Client: The target is the crossover junction endodeoxyribonuclease of Sulfolobus islandicus rod-shaped virus 1: MNIRQSGKYYEYKTLEILEKNGFKALRIPVSGTGKQALPDLIATKNNTIYPIEVKSTSKDVVTVRNFQIEKLFKFCEIFNFCECHPLVTVYYKKYKIVIVYELSQDVRTKEKIKFKYGINS

The starting antibody Fv, numbered sequentially along each chain, is: VH: QVQLQQSGPRLVRPSQTLSLTCAISGDSISTRSVAWSWIRQSPSRGLEWLGRTYYKSRWKNDYAVSVKSRITVNPDTSRNQFTLQLNSVTPEDTALYYCAREPNRGNVYTAAYWGQGTLVTVSS VL: QSALTQPASVSGSPGQSITISCTGTSSDVRGSDGVTWYQQHPDKAPKVLLYYLFIRYSGVSSRFSGSKSGNTASLTISGLQAEDQADYHCSSRDSSGDTVFGGGTKLTVL

Backbone model:
Amino acid sequence: MNIRQSGKYYEYKTLEILEKNGFKALRIPVSGTGKQALPDLIATKNNTIYPIEVKSTSKDVVTVRNFQIEKLFKFCEIFNFCECHPLVTVYYKKYKIVIVYELSQDVRTKEKIKFKYGINS
Amino acid sequence: QVQLQQSGPRLVRPSQTLSLTCAISGDSISTRSVAWSWIRQSPSRGLEWLGRTYYKSRWKNDYAVSVKSRITVNPDTSRNQFTLQLNSVTPEDTALYYCAREPNRGNVYTAAYWGQGTLVTVSS
Amino acid sequence: QSALTQPASVSGSPGQSITISCTGTSSDVRGSDGVTWYQQHPDKAPKVLLYYLFIRYSGVSSRFSGSKSGNTASLTISGLQAEDQADYHCSSRDSSGDTVFGGGTKLTVL
């Protein structure tokens, strides 16, 4: 999955929302082109680092695969001196809304996770 | 999968000490950036956080001002559990008691995992 | 206990959106970005929904969203469903570092 081709606009939209809510945030350009798997964004607030994978979809659902999840957790391993918690953000094009999801450690064992808009579990 | 299993007596007489134990499975009590807390719930006062224990260079405790003089929360790393002791109880301490695992998110503790609850009645 | 005010009850019909408020009543907790929302079904422990107002905890539906205006945090549930009928609690930290909870809001799905 090559997020950089789908997502520069959605990355900037996500930055705007984060900054309006008191985060300091940075887009990592060309995050998928090197040998290192880097997050699309990093954000900080209150001594916590949030590596972020940005997704967009024209559907009501998006799938995030394990390698996308694991790269965020591995990024956090660099920052052992503070809190680091991976996020996935999804821009649902149909509703023109960004939704922010936290990832927990227990999802690292899953091959994929689906994020659905407007549907209960 | 993290699970919290509570144990302890359900009836305590006034002036005695309420003691509860929370056993942790699927995680270590020493996990970085996690606190372990006790929270109670009653119809009259709703949810009340009582205190937490956590490791930050050493084991530390935060206790709610309302119970600080009577409460102790102790970690037990060898048994992977933690305890609540609440001294000098009165009938107003009657409540449903929960233990919880609270990941720290920028100094905001969020009780993400809860024990099954223990209804403790304080009565003569 | 005293620092966060929630309405005692709210109601809505399936498919509607509803909002539950949580207002800080002291300078210690007013306007706090650190508001956490919990859902509690009868006879069950609370389940975390959102923290930092709008960050959704793992596994939580996108129908739950959060925001703040002034001293009031709001939980919005869109596309209301029968299983959303529950008690909802907000929490924050006071100036002493204590975790405090709102009084709770009972949501009835009509």
């Amino acid at each position: 999955m090559n997020i950089r081709q789908s997502g520069k606009y959605y990355e900037y939209k996500t930055l705007e929302i984060l900054e309006k809510n008191g985060f300091k945030a940075l887009r990592i350009p060309v995050s998928g082109t090197g040998k290192q798997a880097l997050p699309d964004l990093i954000a900080t607030k209150n001594n916590t680092i949030y590596p972020i994978e940005v997704k967009s979809t024209s559907k009501d659902v998006v799938t995030v695969r394990n390698f996308q999840i694991e790269k965020l957790f591995k990024f956090c391993e660099i920052f052992n001196f503070c809190e680091c918690h991976p996020l996935v953000t999804v821009y649902y094009k149909k509703y023109k809304i960004v939704i922010v999801y936290e990832l927990s450690q227990d999802v690292r064992t899953k091959e994929k996770i689906k994020f659905k808009y407007g549907i209960n579990s | 999968q993290v699970q919290l299993q509570q144990s302890g007596p359900r009836l305590v007489r006034p002036s005695q000490t309420l003691s509860l134990t929370c056993a942790i499975s699927g995680d270590s009590i020493s996990t970085r950036s996690v606190a372990w807390s006790w929270i109670r719930q009653s119809p009259s006062r709703g949810l009340e956080w009582l205190g937490r224990t956590y490791y930050k260079s050493r084991w530390k405790n935060d206790y709610a001002v309302s119970v600080k003089s009577r409460i102790t929360v102790n970690p037990d790393t060898s048994r992977n559990q933690f305890t609540l002791q609440l001294n000098s109880v009165t009938p107003e301490d009657t409540a449903l008691y929960y233990c919880a695992r609270e990941p720290n998110r920028g100094n905001v503790y969020t009780a993400a995992y809860w024990g099954q609850g223990t209804l403790v009645t304080v009565s003569s | 206990q005293s620092a966060l005010t929630q309405p005692a009850s709210v109601s809505g019909s399936p498919g509607q959106s509803i909002t539950i408020s949580c207002t800080g009543t002291s300078s210690d907790v007013r306007g706090s970005d650190g508001v956490t929302w919990y859902q509690q079904h009868p006879d069950k422990a609370p389940k975390v929904l959102l923290y930092y107002l709008f960050i959704r905890y793992s596994g939580v539906s996108s129908r739950f969203s959060g925001s703040k205006s002034g001293n009031t945090a709001s939980l919005t549930i869109s596309g209301l469903q029968a299983e959303d009928q529950a008690d909802y609690h907000c929490s924050s930290r006071d100036s002493s570092g204590d975790t405090v909870f709102g009084g709770g809001t009972k949501l009835t799905v009509l």

Consultant: Every structure and binding effect we discuss is inferred by computation, not measured.

Client: Would the antibody bind better or worse after H:p.Gly106Asn, in the heavy chain?

Consultant: Worse, the predictions say, so the starting sequence remains the working design. H:Gly106, in CDR-H3, makes a backbone hydrogen bond to target Thr48. The loop may need glycine's flexibility or small size, but the mutant has no reliable bound structure to confirm that.

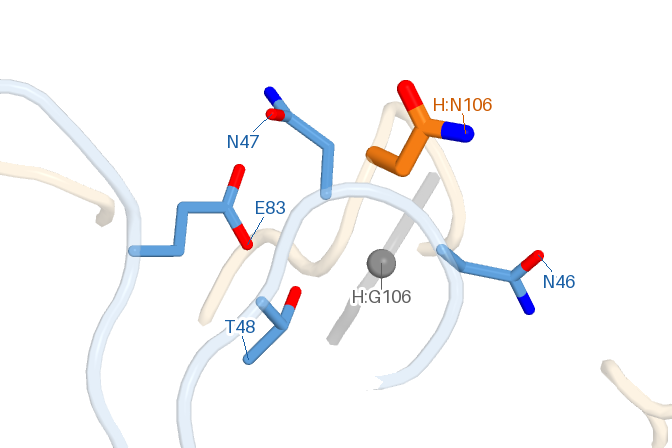
H:p.Gly106Asn near target Asn46, Asn47, Thr48 and Glu83, with old side chains in gray, new ones in orange and target residues in blue. These views use one predicted model apiece and draw its polar contacts as dashes; the discussion ignores those that don't recur across predictions.

Client: How well does it bind after H:p.Arg105Ser together with the light chain's L:p.Tyr57Ala?

Consultant: It is expected to bind far less well. H:Arg105 hydrogen-bonds to target His85 and forms a salt bridge with target Glu102, lying against both, while L:Tyr57 in CDR-L2 also touches that glutamate. Shorter side chains plausibly give up these contacts, though the mutant's placement is uncertain and neither replacement can be blamed alone.

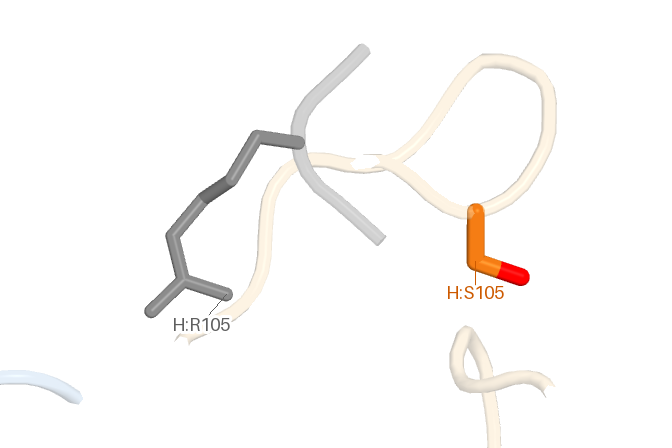
H:p.Arg105Ser, with the old binder laid onto the new pose and no target residue near enough to draw.

Client: Does L:p.Arg56Trp with L:p.Ser58Arg improve binding?

Consultant: No, predicted binding is much worse. In CDR-L2, L:Arg56 pairs its backbone with those of target Val100 and Glu102, along a strand, and rests against target Tyr101. L:Ser58 hydrogen-bonds to target Ser104. Two bulky replacements might disturb this close pairing, but no dependable complex emerges to show how.

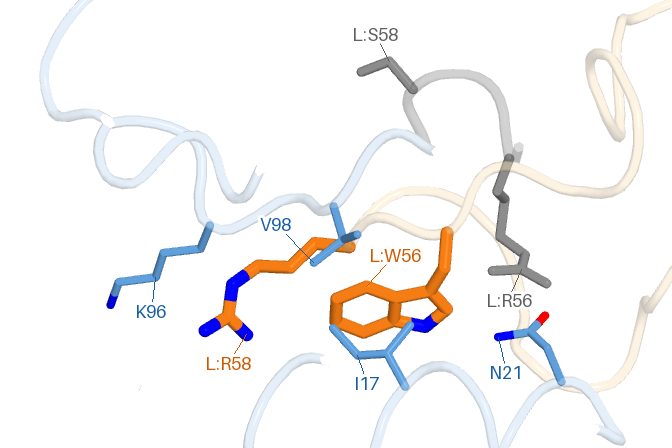
L:p.Arg56Trp and L:p.Ser58Arg near target Ile17, Asn21, Lys96 and Val98, with the old binder overlaid on the new pose.

Client: How would you characterise the impact of H:p.Ser33Val and H:p.Arg105Gly on the bound state?

Consultant: The modelled bound state is destabilised. In CDR-H1, valine gives up serine's hydrogen bond to target Glu83 but lies against both that residue and target Cys82. H:Gly105 loses arginine's hold on target His85 and Glu102 and only grazes Glu83. The antibody shifts, dropping hydrogen bonds to target Asn80 and Thr48, and its new contacts elsewhere apparently do not compensate.

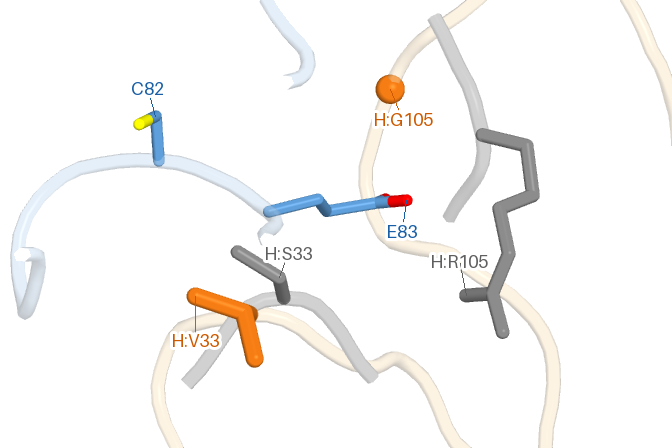
H:p.Arg105Gly and H:p.Ser33Val beside target Cys82 and Glu83, with the old binder overlaid on the new pose.

Client: True or false: L:p.Tyr51Arg strengthens binding.

Consultant: False; computed binding gets far weaker. The framework residue L:Tyr51 presses against target Glu102 and hydrogen-bonds to it. Arginine might seem a natural partner for glutamate, yet it yields no trustworthy bound structure. Opposite charge presumably cannot substitute for the fit of tyrosine's ring and hydroxyl.

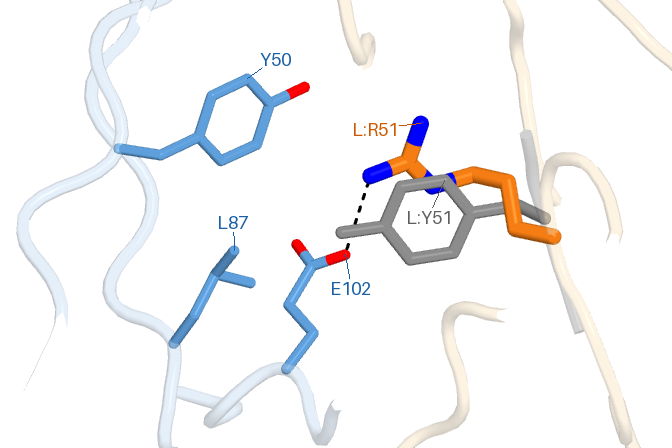
L:p.Tyr51Arg with target Tyr50, Leu87 and Glu102.

Client: Would binding be better or worse after H:p.Arg32Tyr and H:p.Gly106Val?

Consultant: Far worse, by prediction. H:Arg32 normally hydrogen-bonds to the backbone of target Asn80, and H:Gly106 to target Thr48; the mutant's contacts cannot be assigned reliably. As with asparagine, a side chain at H:106 may be hard to accommodate, although losing the arginine could also contribute.

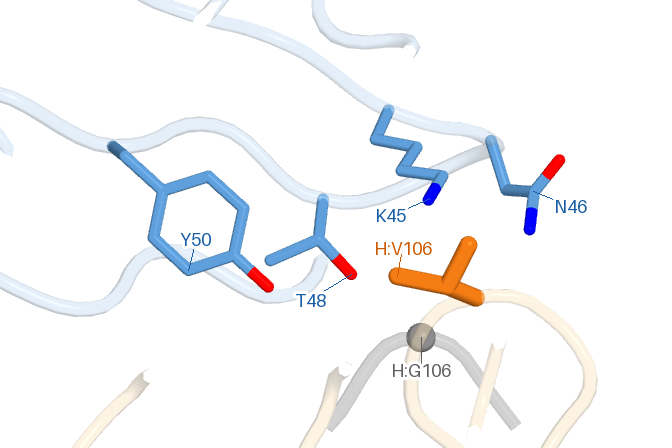
H:p.Gly106Val with target Lys45, Asn46, Thr48 and Tyr50.

Client: After L:p.Ser58Lys, how well does it bind?

Consultant: Probably less well, according to the modelling, which leaves its position unresolved. Serine makes a short-reach hydrogen bond to target Ser104 that a long, charged lysine may not reproduce. That reading also fits the earlier mutant with arginine here.

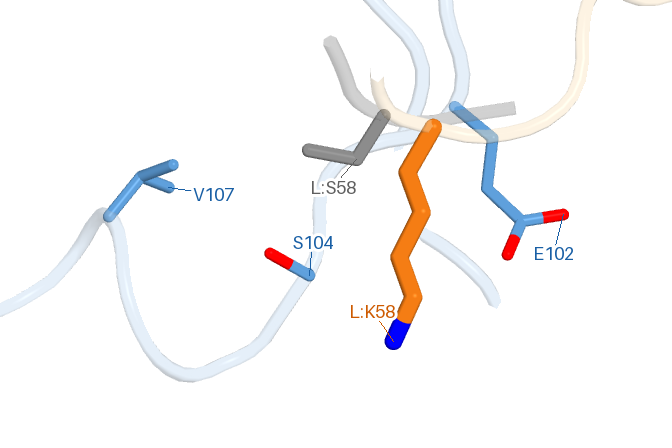
L:p.Ser58Lys with target Glu102, Ser104 and Val107.

Client: Does H:p.Ser33Val with H:p.Arg105Thr improve binding?

Consultant: No, the prediction is roughly neutral, so the working design stays. Valine again meets target Cys82 and Glu83, the antibody shifts, and arginine's contacts disappear. However, H:Thr105 hydrogen-bonds to target Glu83 through both backbone and side chain, and H:Asn107 gains a bond to target Asn46. Only position H:105 distinguishes this from the valine and glycine mutant, so threonine accounts for the recovery, perhaps through these bonds.

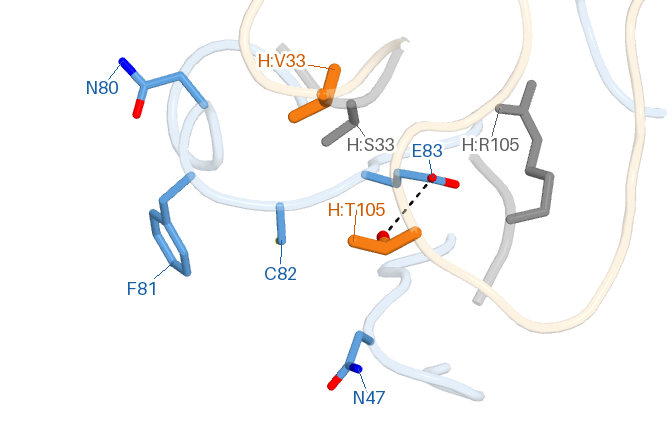
H:p.Arg105Thr and H:p.Ser33Val near target Asn47 and Asn80 to Glu83, with the old binder overlaid on the new pose.

Client: What does L:p.Tyr51Gln do to the bound state?

Consultant: It is predicted to destabilise it greatly, leaving no well-defined complex. Glutamine can donate a hydrogen bond, but lacks the broad ring that tyrosine offers target Glu102. Together with the arginine result, this suggests that polarity alone is not enough here.

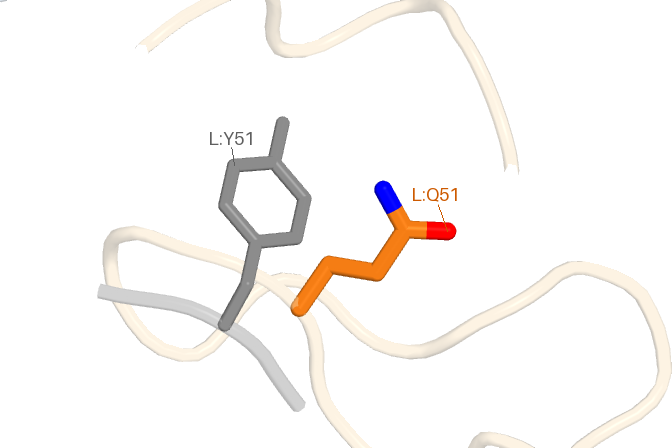
L:p.Tyr51Gln, with the old binder laid onto the new pose and no target residue within drawing range.

Client: True or false: L:p.Arg56His with L:p.Tyr57Ala strengthens binding.

Consultant: True, predicted binding improves, and both replacements enter the working design. L:His56 keeps the backbone pairing with target Val100 and Glu102, and now sits against target Ile99 as well as Tyr101. L:Ala57 scarcely reaches target Glu102. A compact ring may suit the strand's surface, though the two effects are not separated. L:Tyr57 is dispensable in this setting, which casts some suspicion on H:p.Arg105Ser in the earlier pair.

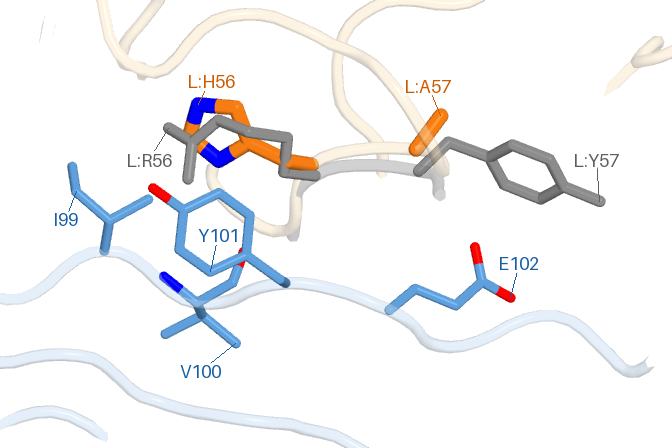
L:p.Arg56His and L:p.Tyr57Ala along target Ile99, Val100, Tyr101 and Glu102.

Client: Would this working design bind better or worse after H:p.Ser33Val and H:p.Ala112Arg?

Consultant: Better, as modelled, and both are carried forward. H:Ala112 in CDR-H3 has no lasting target contact, whereas arginine reaches target Glu102 to form a salt bridge. H:Val33 lies against target Cys82 and Glu83. As the antibody shifts, H:Arg105 loses its own bridge to Glu102, H:Gly106 releases target Thr48, and L:Ile55 takes over from L:Phe54 against target Phe23. The new arginine may be better placed to meet the negative charge, but neither replacement appears alone, so the credit stays with the pair.

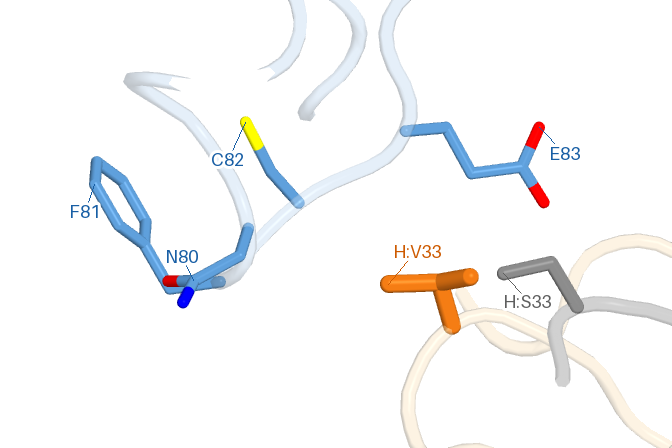
H:p.Ser33Val with target Asn80, Phe81, Cys82 and Glu83.

Client: How well does it bind after H:p.Val108Asp and L:p.His56Met?

Consultant: Far less well than the working design, the predictions indicate. H:Val108 only brushes target Asn46, and aspartate finds no steady partner. L:Met56 retains the backbone pairing and the packing against target Ile99 and Tyr101, but lacks histidine's additional hydrogen bond to the target Val100 backbone. Other contacts come and go. That missing bond or an unpaired charge could be costly, although the contacts do not clearly explain so large a drop.

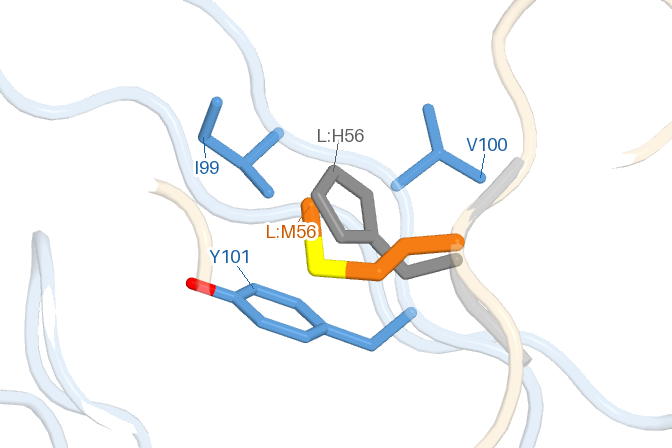
L:p.His56Met with target Ile99, Val100 and Tyr101.

Client: Does L:p.Asp98Glu improve binding?

Consultant: No, it is expected to be roughly neutral, and is not kept. Neither acidic side chain at this CDR-L3 position engages the target consistently. H:Arg105 gains polar contacts elsewhere, including a salt bridge to target Glu83, without evident benefit.

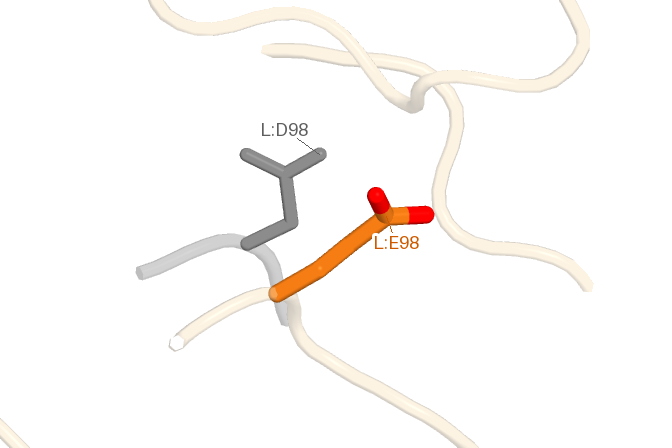
L:p.Asp98Glu, with no target residue close enough to appear.

Client: How would you describe the effect of L:p.Leu53Val on the bound state?

Consultant: Its computed stability is essentially unaltered, so leucine stays. This CDR-L2 residue only skims target Asn21, and the shorter valine loses even that. There is seemingly little to lose, and hydrogen bonds gained by the heavy chain may offset packing lost at target Cys82 and Ser104.

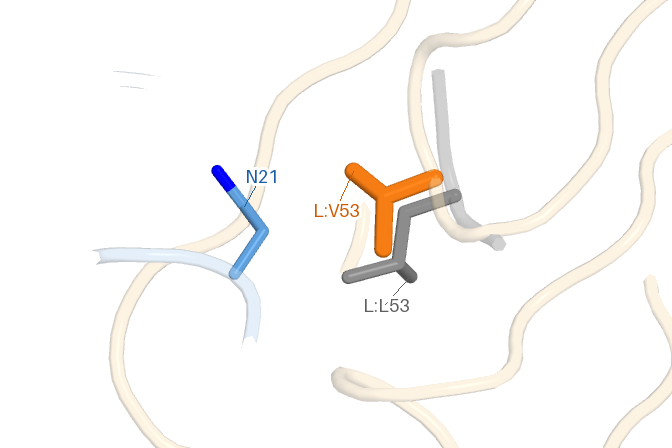
L:p.Leu53Val near target Asn21.

Client: True or false: H:p.Val33Phe with H:p.Asn104Lys strengthens binding.

Consultant: False; predicted binding is essentially unchanged, and neither is adopted. Phenylalanine covers the same target residues as valine, Cys82 and Glu83. Where H:Asn104 hardly meets target Glu83, lysine forms a salt bridge, and its backbone bonds to target His85. But the antibody moves and loses light-chain packing at target Phe23, Lys45 and Ser104, so gains on one side may cancel losses on the other.

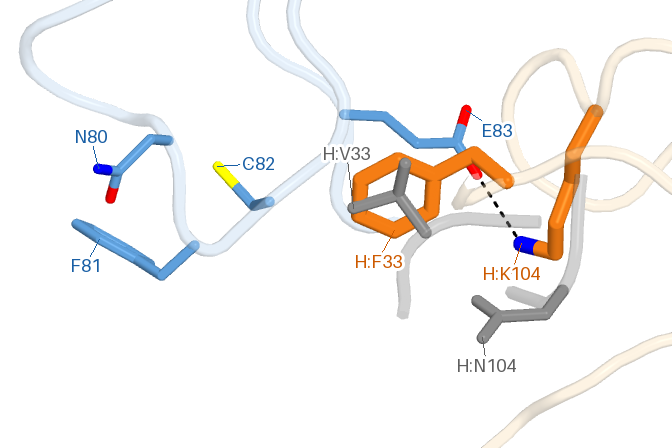
H:p.Val33Phe and H:p.Asn104Lys with target Asn80, Phe81, Cys82 and Glu83.

Client: Would it bind better or worse after H:p.Asn107Tyr?

Consultant: Neither; modelled binding is similar, and asparagine remains. H:Asn107 touches and hydrogen-bonds to target Asn46, while tyrosine leans on target Asn47 instead. H:Asn104 also picks up Asn47, but L:His56 loses contact with target Ile99. It looks like an even exchange.

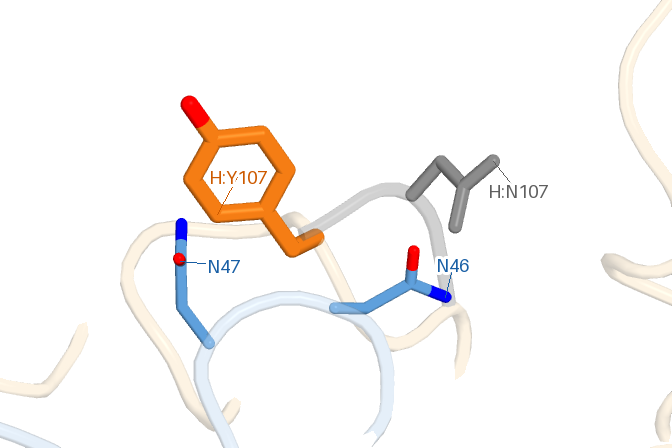
H:p.Asn107Tyr beside target Asn46 and Asn47.

Client: After L:p.Tyr52Gln, how well does it bind?

Consultant: Probably better, going by the predictions, and the replacement joins the working design. Tyrosine in this CDR-L2 position lies against target Phe23, Lys45 and Asn46, hydrogen-bonding to the asparagine. Glutamine keeps the contacts with Phe23 and Lys45 and hydrogen-bonds to the lysine instead. Its flexible amide may be a well-placed acceptor for that charged group, enough to outweigh the framework contacts lost at target Gly118.

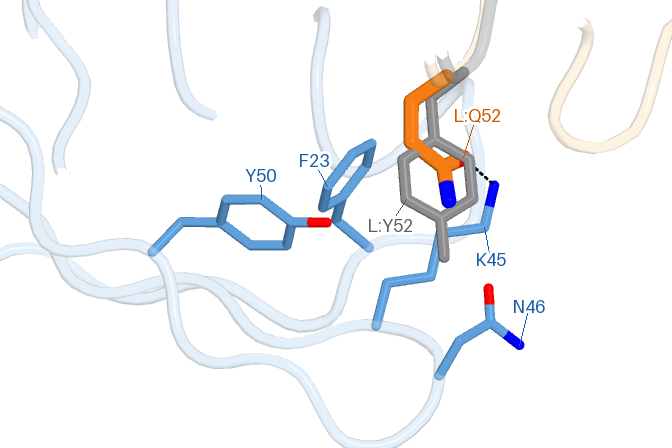
L:p.Tyr52Gln with target Phe23, Lys45, Asn46 and Tyr50.

Client: Which design comes out best overall?

Consultant: The one combining H:p.Ser33Val, H:p.Ala112Arg, L:p.Tyr52Gln, L:p.Arg56His and L:p.Tyr57Ala. It is predicted to bind far better than the start, with a confidently modelled interface. Its sequence is: VH: QVQLQQSGPRLVRPSQTLSLTCAISGDSISTRVVAWSWIRQSPSRGLEWLGRTYYKSRWKNDYAVSVKSRITVNPDTSRNQFTLQLNSVTPEDTALYYCAREPNRGNVYTARYWGQGTLVTVSS VL: QSALTQPASVSGSPGQSITISCTGTSSDVRGSDGVTWYQQHPDKAPKVLLYQLFIHASGVSSRFSGSKSGNTASLTISGLQAEDQADYHCSSRDSSGDTVFGGGTKLTVL

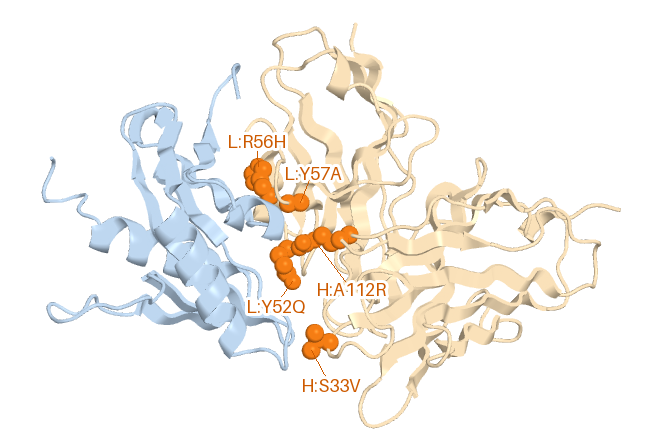
The whole final complex, with the target pale blue, the binder pale orange and side chains that differ from the start as orange spheres.

Client: What does this target want from a binder?

Consultant: The predictions favor CDR-L2 pairing backbone to backbone with the target strand from Ile99 to Glu102. That arrangement has a compact, hydrogen-bonding histidine at L:56 alongside alanine at L:57, hydrophobic L:Phe54 and L:Ile55 over target Val100, and a small polar serine at L:58 for target Ser104. The framework residues L:Ser61 and L:Ser62 add hydrogen bonds near the target's C-terminus.

They also favor meeting target Glu102 with tyrosine at L:51 and a positive charge, supplied by H:Arg112. That arginine comes paired with a nonpolar valine at H:33, against target Cys82 and Glu83. At L:52, an amide suits target Lys45.

They argue against replacing L:Tyr51 with flexible polar residues, putting long basic side chains at L:58, enlarging H:Gly106, or combining aspartate at H:108 with methionine at L:56. Shortening H:Arg105 looks risky unless the new residue finds bonds of its own. An added salt bridge need not improve predicted binding, especially when packing elsewhere is lost.